# Substitutions in a nanobody against a Rieske domain protein

The starting design is a 121-residue nanobody that sits across strands and loops of its target, a Rieske domain-containing protein from Actinomycetota. All structures and outcomes here are computed, and none is measured.

Target: MVKQKVCKLDELVSGKARRFEVGSRAIALVRIDDKVYAIGDKCSHADVSLSDGEVLCDTKEIECIRHASSFSLETGKPNTLPATQPVPVYVATVENGEVFIELN

Starting design: QVQLQESGGGLVQPGGSLRLSCAASGFTFSDHNMYWVRQAPEKGLEWVSVIPAREGKTYYADSVKGRFTVSRDNAKNTLYLQMNSLKPEDAAQYYCAKGGRGRGYLEGLVRGQGTQVTVSS

The two are predicted to dock like this:
Amino acid sequence: MVKQKVCKLDELVSGKARRFEVGSRAIALVRIDDKVYAIGDKCSHADVSLSDGEVLCDTKEIECIRHASSFSLETGKPNTLPATQPVPVYVATVENGEVFIELN
Amino acid sequence: QVQLQESGGGLVQPGGSLRLSCAASGFTFSDHNMYWVRQAPEKGLEWVSVIPAREGKTYYADSVKGRFTVSRDNAKNTLYLQMNSLKPEDAAQYYCAKGGRGRGYLEGLVRGQGTQVTVSS
Repeated sequence: MVKQKVCKLDELVSGKARRFEVGSRAIALVRIDDKVYAIGDKCSHADVSLSDGEVLCDTKEIECIRHASSFSLETGKPNTLPATQPVPVYVATVENGEVFIELN
Repeated sequence: QVQLQESGGGLVQPGGSLRLSCAASGFTFSDHNMYWVRQAPEKGLEWVSVIPAREGKTYYADSVKGRFTVSRDNAKNTLYLQMNSLKPEDAAQYYCAKGGRGRGYLEGLVRGQGTQVTVSS
């Protein structure tokens, strides 16, 4: 388990996604209030960035820009067609106003 | 309430051009990805194009790539689709649609009433 500091919490806007390069991985960080979610930034259906997608705060999903497929921020599983394959999910934590993720 | 009003459709010969417009109101236009979708008679909805809310890459269906160009003017709350080299298979009702609903695929997008494009020789 490798825990890596990515940013400060106040650098993230609640209800928005932001791309970070962490190690060799592109990761979408999504802030909803004081909770942070981390998922792989590449949509599993198309070569597009999930961080360009819209965050659905009430259902904890992110919408892929190309086909409007949504993915659960908690599980990485697609909730709507055409996407059928999940994206990776990482553990994100907030400690003393700083955001950490655990790479697999 | 979200309102999307498409315009600019019409009758054109094959090879011709049209420019569609979509006036948006009832939401913060500059915060949302915007889509063009179309529906030919007795067919399902077909995705045509998307433009991001922020600076970024536009995407097109393979059937229109190189012929259609999507653009937006956030100051005027307006989405555009420039359609060049029109083909009979492009004839359809064209809809402007808003992302962020989360109900998936094209039928889940919030869209306007559409504008008709007819291509005939």

Numbering is sequential along each chain and follows no antibody scheme. The binder's Asn33 and Tyr35 in CDR1, with Val50 and Pro52 in CDR2, gather around target Ile65. CDR1 also hydrogen-bonds to target Glu54, while CDR3 meets target Glu61 and Glu63. Each step alters the template, meaning the best design so far.

## R103Y+G104T

In CDR3, Arg103 forms a salt bridge with target Glu61, and Gly104 grazes target Ala68 and Thr80. Modelled in complex, the double variant seems a weaker binder, so the template stays. No reliable pose emerges. The lost charge pair may matter, but the two substitutions cannot be separated.

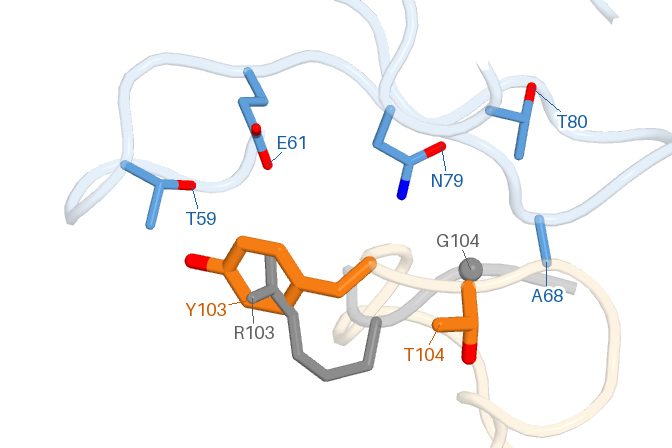
R103Y+G104T near target Glu61, Ala68 and Thr80, with old side chains gray, new ones orange and target residues blue. The close-ups each come from a single predicted structure, whose polar contacts are dashed; the text follows the consensus of the predictions, so the two can differ.

## G99R

Gly99 in CDR3 makes only glancing contact with target Glu54 and Glu63. Arginine here is predicted to harm binding and is set aside. The complex is too uncertain to show why, but nearby acids apparently do not guarantee a place for a positive side chain.

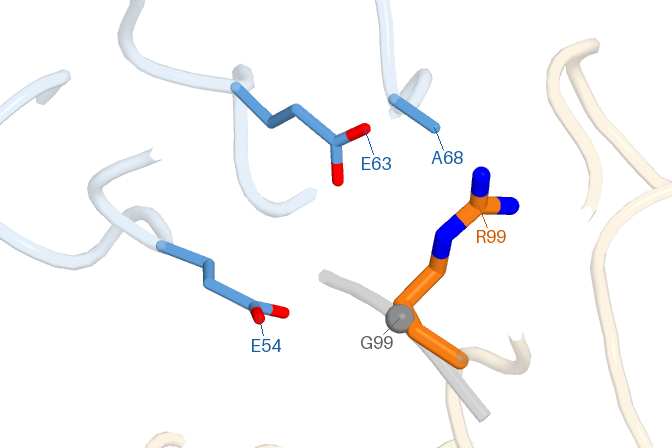
G99R beside target Glu54, Glu63 and Ala68.

## A53Y

Ala53 in CDR2 has no consistent contact with the target. Under A53Y, the interface is expected to strengthen, and the variant becomes the template. The ring lies against target Lys16, probably covering surface that alanine cannot reach. Binder Arg54 also gains a hydrogen bond to the backbone of target Ser51, and binder Arg103 meets target Asn79.

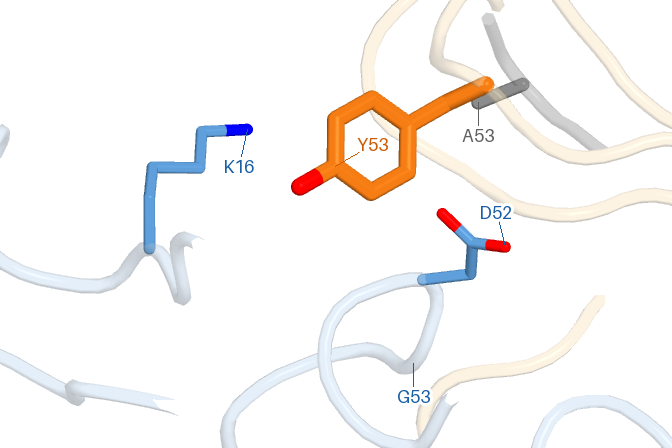
A53Y with target Lys16, Asp52 and Gly53.

## P52T

Pro52 in CDR2 rests against target Ile65. The prediction for P52T, in short, is better binding, and it is carried forward. Threonine only brushes target Asp52, and binder Arg103 leaves target Asn79, so the contacts do not explain the gain. Removing proline's backbone constraint may let the loop settle more comfortably.

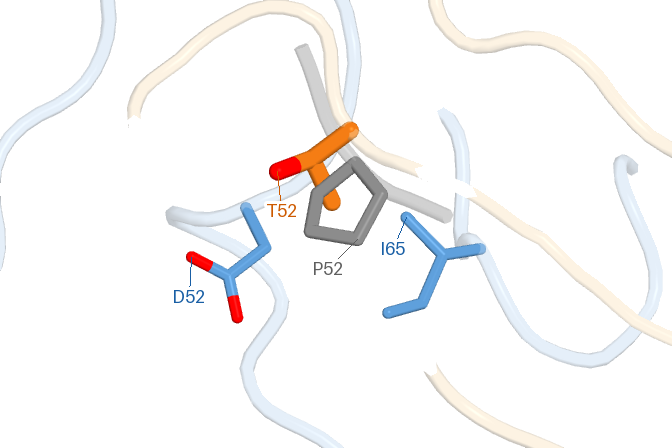
P52T with target Asp52 and Ile65.

## Y35I

In the template, Tyr35 of CDR1 hydrogen-bonds to target Glu63 and leans on target Ile65. If Y35I is made, predicted binding is far poorer, so tyrosine stays. Isoleucine makes no lasting contact, and the CDR3 backbone loses bonds to target Glu54 and Ser70 while gaining one to Ala68. A short, branched side chain probably lacks the necessary reach.

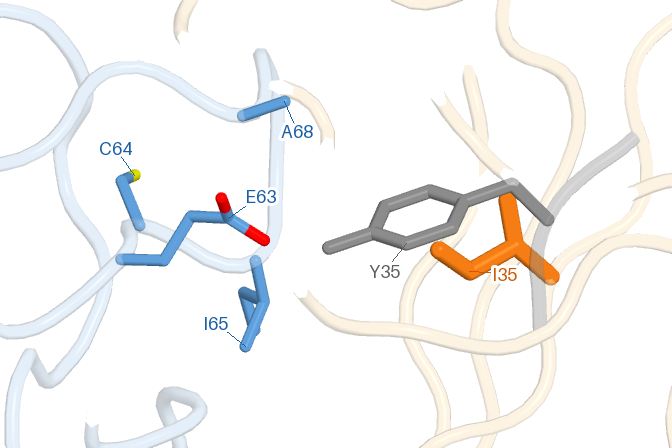
Y35I with target Glu63, Cys64, Ile65 and Ala68.

## N33F

Asn33 in CDR1 bonds through its side chain to the backbone of target Asp52, and through its backbone to target Glu54. Against the template, N33F ranks far lower for predicted binding and is dropped. The ring touches target Asp52, Gly53, Glu54 and Ile65 but cannot make the side-chain hydrogen bond, and binder Gly102 loses its bond to target Glu63. Broader contact seems a poor exchange for a precise polar fit.

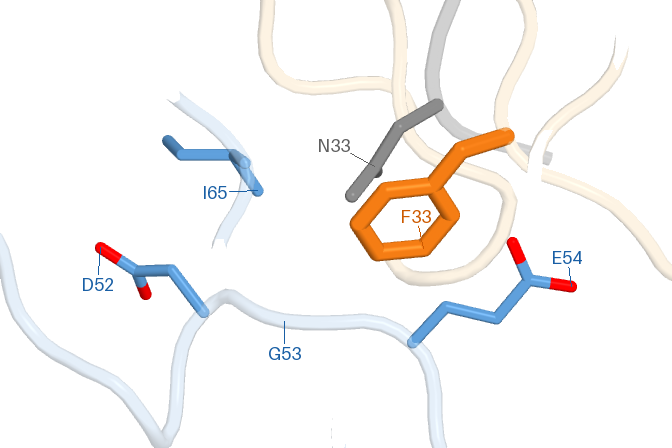
N33F among target Asp52, Gly53, Glu54 and Ile65.

## Y59S+G99D

Tyr59 in CDR2 hydrogen-bonds to target Asp52 and touches Ile65, while binder Gly99 lies near target Glu54 and Glu63. The modelled variant appears a far weaker binder and is not kept. Its placement is uncertain. Either losing the ring or putting an acid among acids could be responsible.

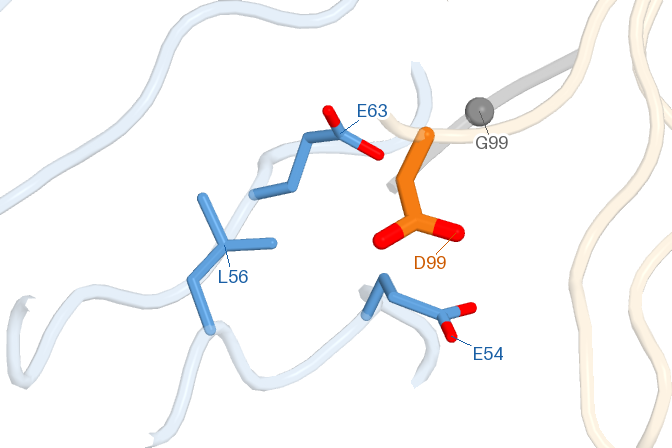
G99D with target Glu54, Leu56 and Glu63.

## L109I

Leu109 in CDR3 sits against target Ala68. L109I is computed to be very harmful to binding, and leucine is retained. There is no dependable pose to inspect. Isoleucine is equally hydrophobic but branches nearer the backbone, which suggests that shape matters here.

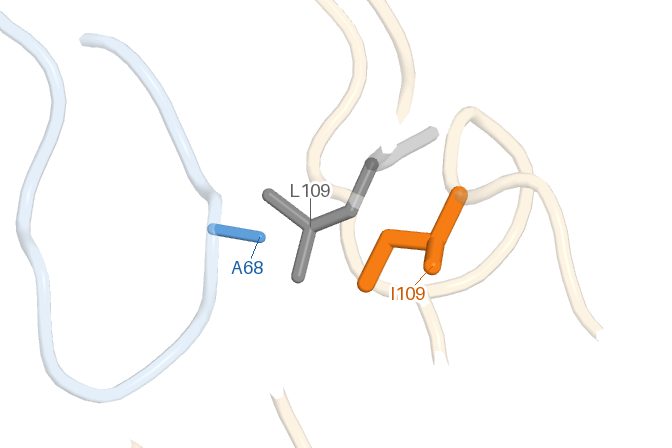
L109I beside target Ala68.

## K57R+G99R

Lys57 in CDR2 forms a salt bridge with target Asp52, and Gly99 in CDR3 skims target Glu54 and Glu63. With arginine at both positions, the predicted interface becomes far weaker, leaving the template unchanged. No trustworthy arrangement is found. G99R is unfavorable alone on an earlier template and probably contributes, while the effect of K57R is unknown.

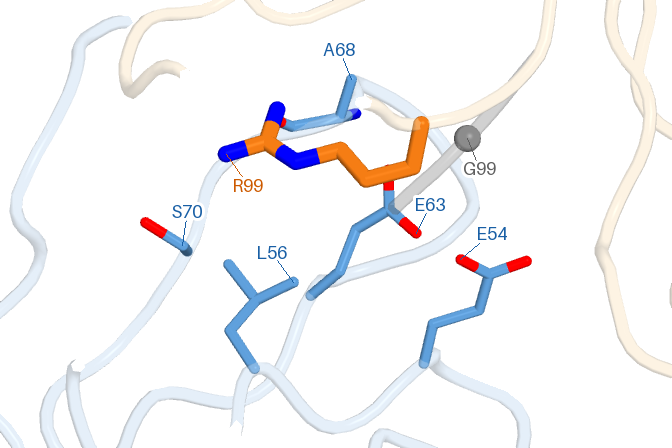
G99R with target Glu54, Leu56, Glu63, Ala68 and Ser70.

## Y35L

This step puts leucine in place of binder Tyr35, the partner of target Glu63 and Ile65. In brief, predicted binding is much worse, and the substitution is discarded. Leucine scarcely reaches Ile65 and cannot bond to Glu63. CDR3 rearranges its contacts as it does with isoleucine, suggesting that tyrosine also helps hold that loop in register.

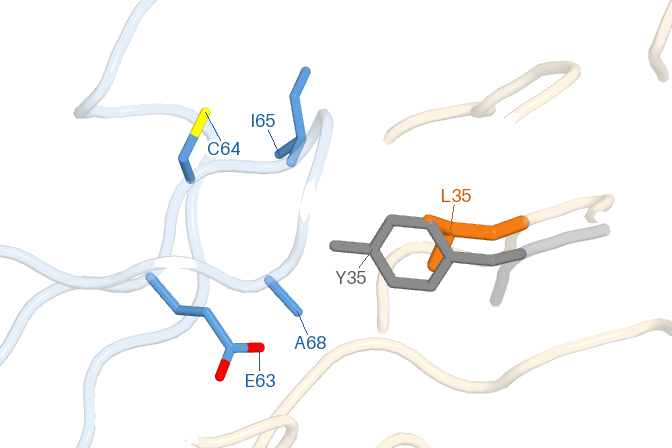
Y35L with target Glu63, Cys64, Ile65 and Ala68.

## R101Y

Arg101 in CDR3 bonds to target Glu63 through its backbone. If R101Y is made, binding is expected to be comparable, and the template stays. The backbone bond persists and binder Arg103 regains contact with target Asn79. The arginine's charge therefore appears dispensable.

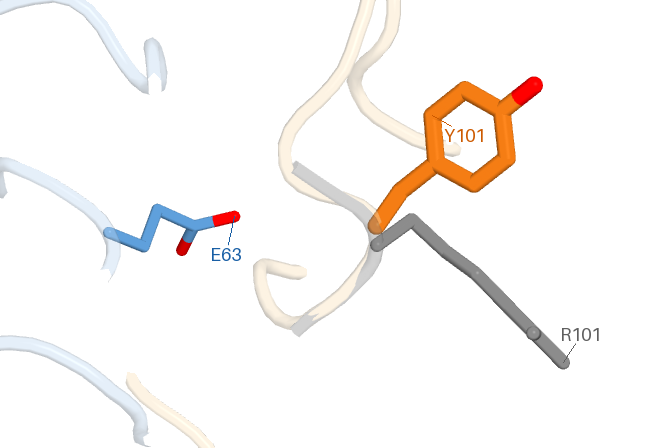
R101Y beside target Glu63.

## Y53M+R54D

In CDR2, Tyr53 lies against target Lys16 and Glu54, and Arg54 bonds to the backbone of target Ala17. Compared with the template, the variant ranks higher for predicted binding, and both substitutions are carried forward.

Met53 keeps the contact with target Glu54, while binder Asp54 forms a salt bridge with target Lys16. CDR3 also gains backbone hydrogen bonds to target Ser69 and Ser70. Exchanging a positive charge for a negative one beside a lysine is a plausible cause, although neither substitution is tested alone.

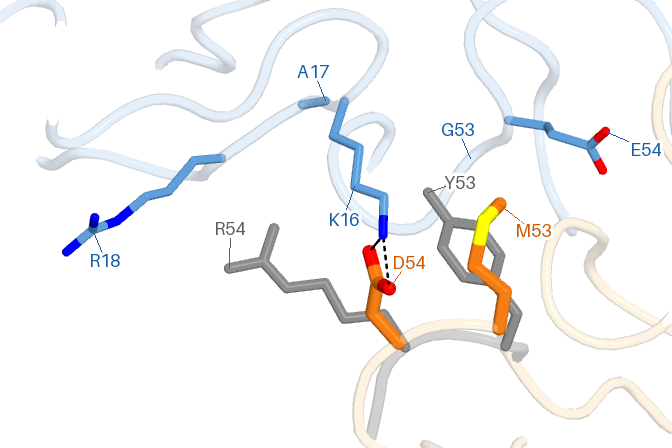
Y53M+R54D with target Lys16, Ala17, Arg18 and Glu54.

## G99L

In the new template, binder Gly99 still only grazes target Glu54 and Glu63. The modelled G99L variant seems a weaker binder and is set aside. Leucine contacts target Leu56, Glu63 and Ser69, but binder Asn33 and Gly100 lose their backbone bonds to target Glu54. The added bulk probably pushes these neighbors out of position.

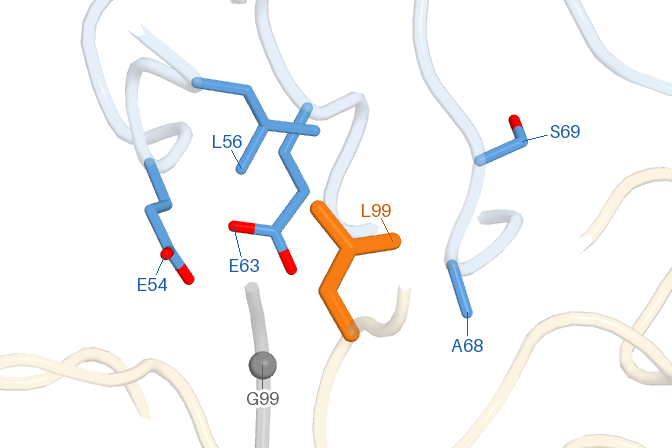
G99L among target Glu54, Leu56, Glu63 and Ser69.

## G99Y

Tyrosine now replaces the same glycine beside target Glu54 and Glu63. The predicted effect on binding is severely harmful, so glycine remains. The ring reaches target Leu56, Glu63, Ala68 and Ser69, but the binder shifts, breaking its salt bridge to target Lys16 and its Asn33 bond to target Glu54. There appears to be too little room for a large side chain.

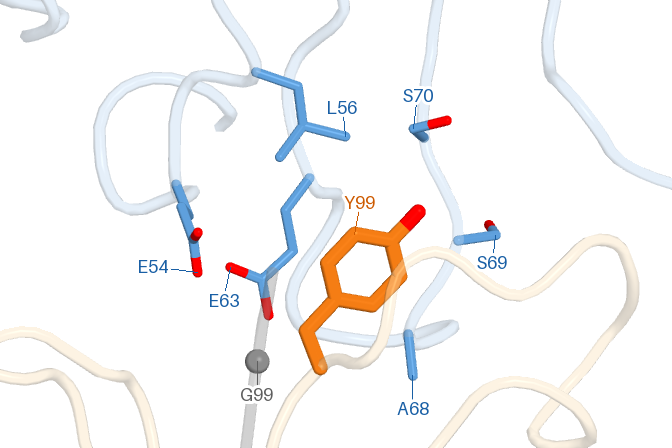
G99Y among target Leu56, Glu63, Ala68 and Ser69.

## Y35N

Binder Tyr35, which spans target Glu63 and Ile65, becomes asparagine. Under Y35N, the interface is expected to become far weaker, and the template is kept. The pose is unresolved. Alongside isoleucine and leucine, this suggests that neither polarity nor hydrophobicity alone can replace a long ring tipped with a hydroxyl.

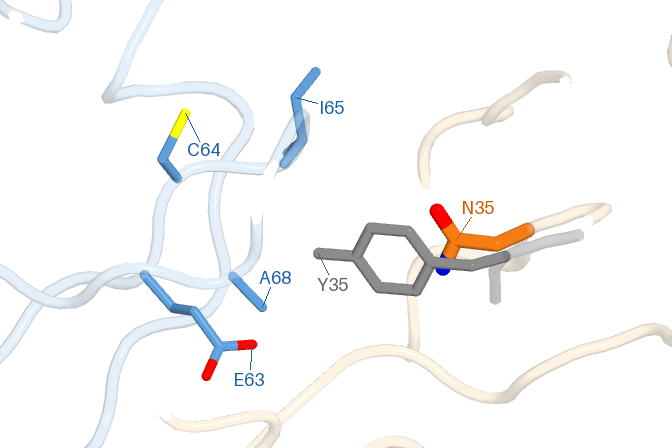
Y35N with target Glu63, Cys64, Ile65 and Ala68.

## R101K

Lysine replaces binder Arg101, whose backbone bonds to target Glu63. The short prediction is worse binding, so arginine stays. The backbone bond survives, and the contacts do not reveal why lysine fares worse where tyrosine is tolerated.

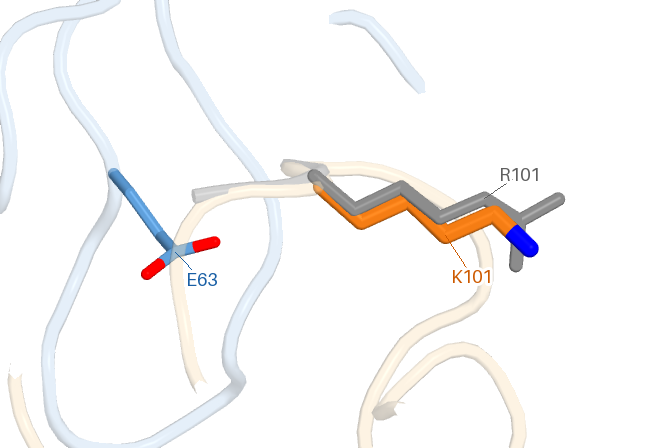
R101K beside target Glu63.

## Y59D+G104K

Binder Tyr59 bonds to target Asp52 and lies against Ile65, while binder Gly104 brushes target Ser69. If both substitutions are made, computed binding is far poorer, and neither is kept. Asp59 forms a salt bridge with target Arg66, Lys104 finds no stable partner, and CDR3 loses backbone bonds to target Glu54 and Glu63. The new charge pair apparently cannot offset the losses, which may stem from either substitution.

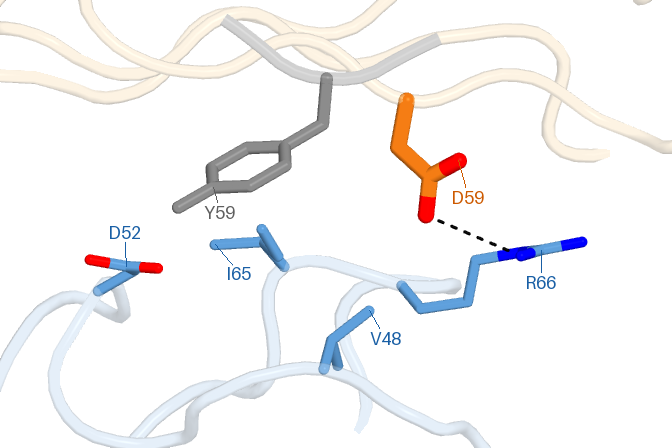
Y59D with target Val48, Asp52, Ile65 and Arg66.

## G102E

The backbone of Gly102 in CDR3 hydrogen-bonds to target Glu63, Ser70 and Asn79. Against the template, G102E ranks far lower for predicted binding and is rejected. Glutamate holds no consistent contact, and binder Arg103 loses its links to target Glu61 and Ser70. Glycine probably permits a close approach that a larger, negative residue cannot make on this acidic surface.

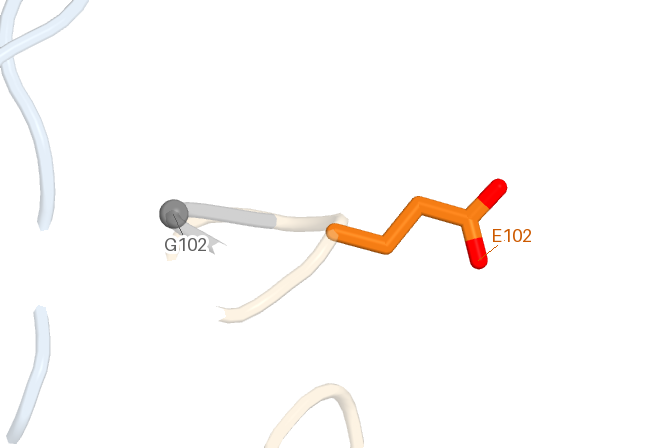
G102E, with the old binder laid onto the new pose and no target residue near enough to draw.

## The final design: P52T+A53M+R54D

The best design of the series is the template left by Y53M+R54D, which ranks far above the start in predicted binding and has a confidently modelled interface.

Final design: QVQLQESGGGLVQPGGSLRLSCAASGFTFSDHNMYWVRQAPEKGLEWVSVITMDEGKTYYADSVKGRFTVSRDNAKNTLYLQMNSLKPEDAAQYYCAKGGRGRGYLEGLVRGQGTQVTVSS

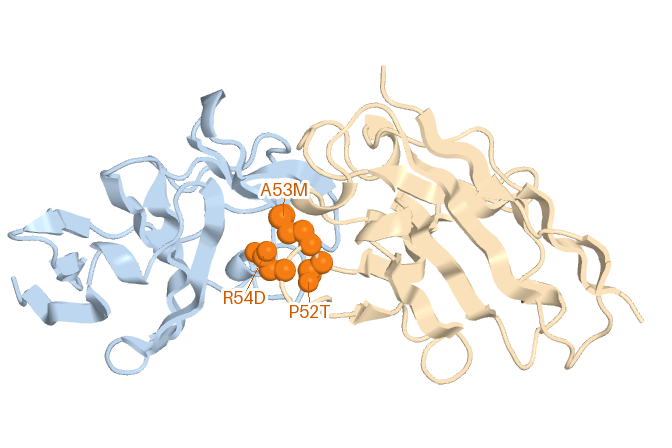
The final complex, with the target pale blue, the binder pale orange and side chains that differ from the start as orange spheres.

## What the target wants from a binder

The predictions favor hydrophobic cover for target Ile65, supplied by binder Tyr35, Val50 and Tyr59, with the tyrosines also bonding to target Glu63 and Asp52. They prefer the small, polar Asn33 to an aromatic ring, and leucine to isoleucine at binder position 109.

In CDR2, they favor threonine over proline at 52, a side chain larger than alanine at 53 and, at least alongside Met53, an acid at 54 facing target Lys16.

In CDR3, they favor a backbone lying close to target Glu54, Glu63 and Ser70, with glycines at binder positions 99 and 102 and Arg103 paired with target Glu61. The changes to avoid are adding bulk or charge at those glycines, shortening binder Tyr35, and gaining side-chain contact at the expense of backbone hydrogen bonds.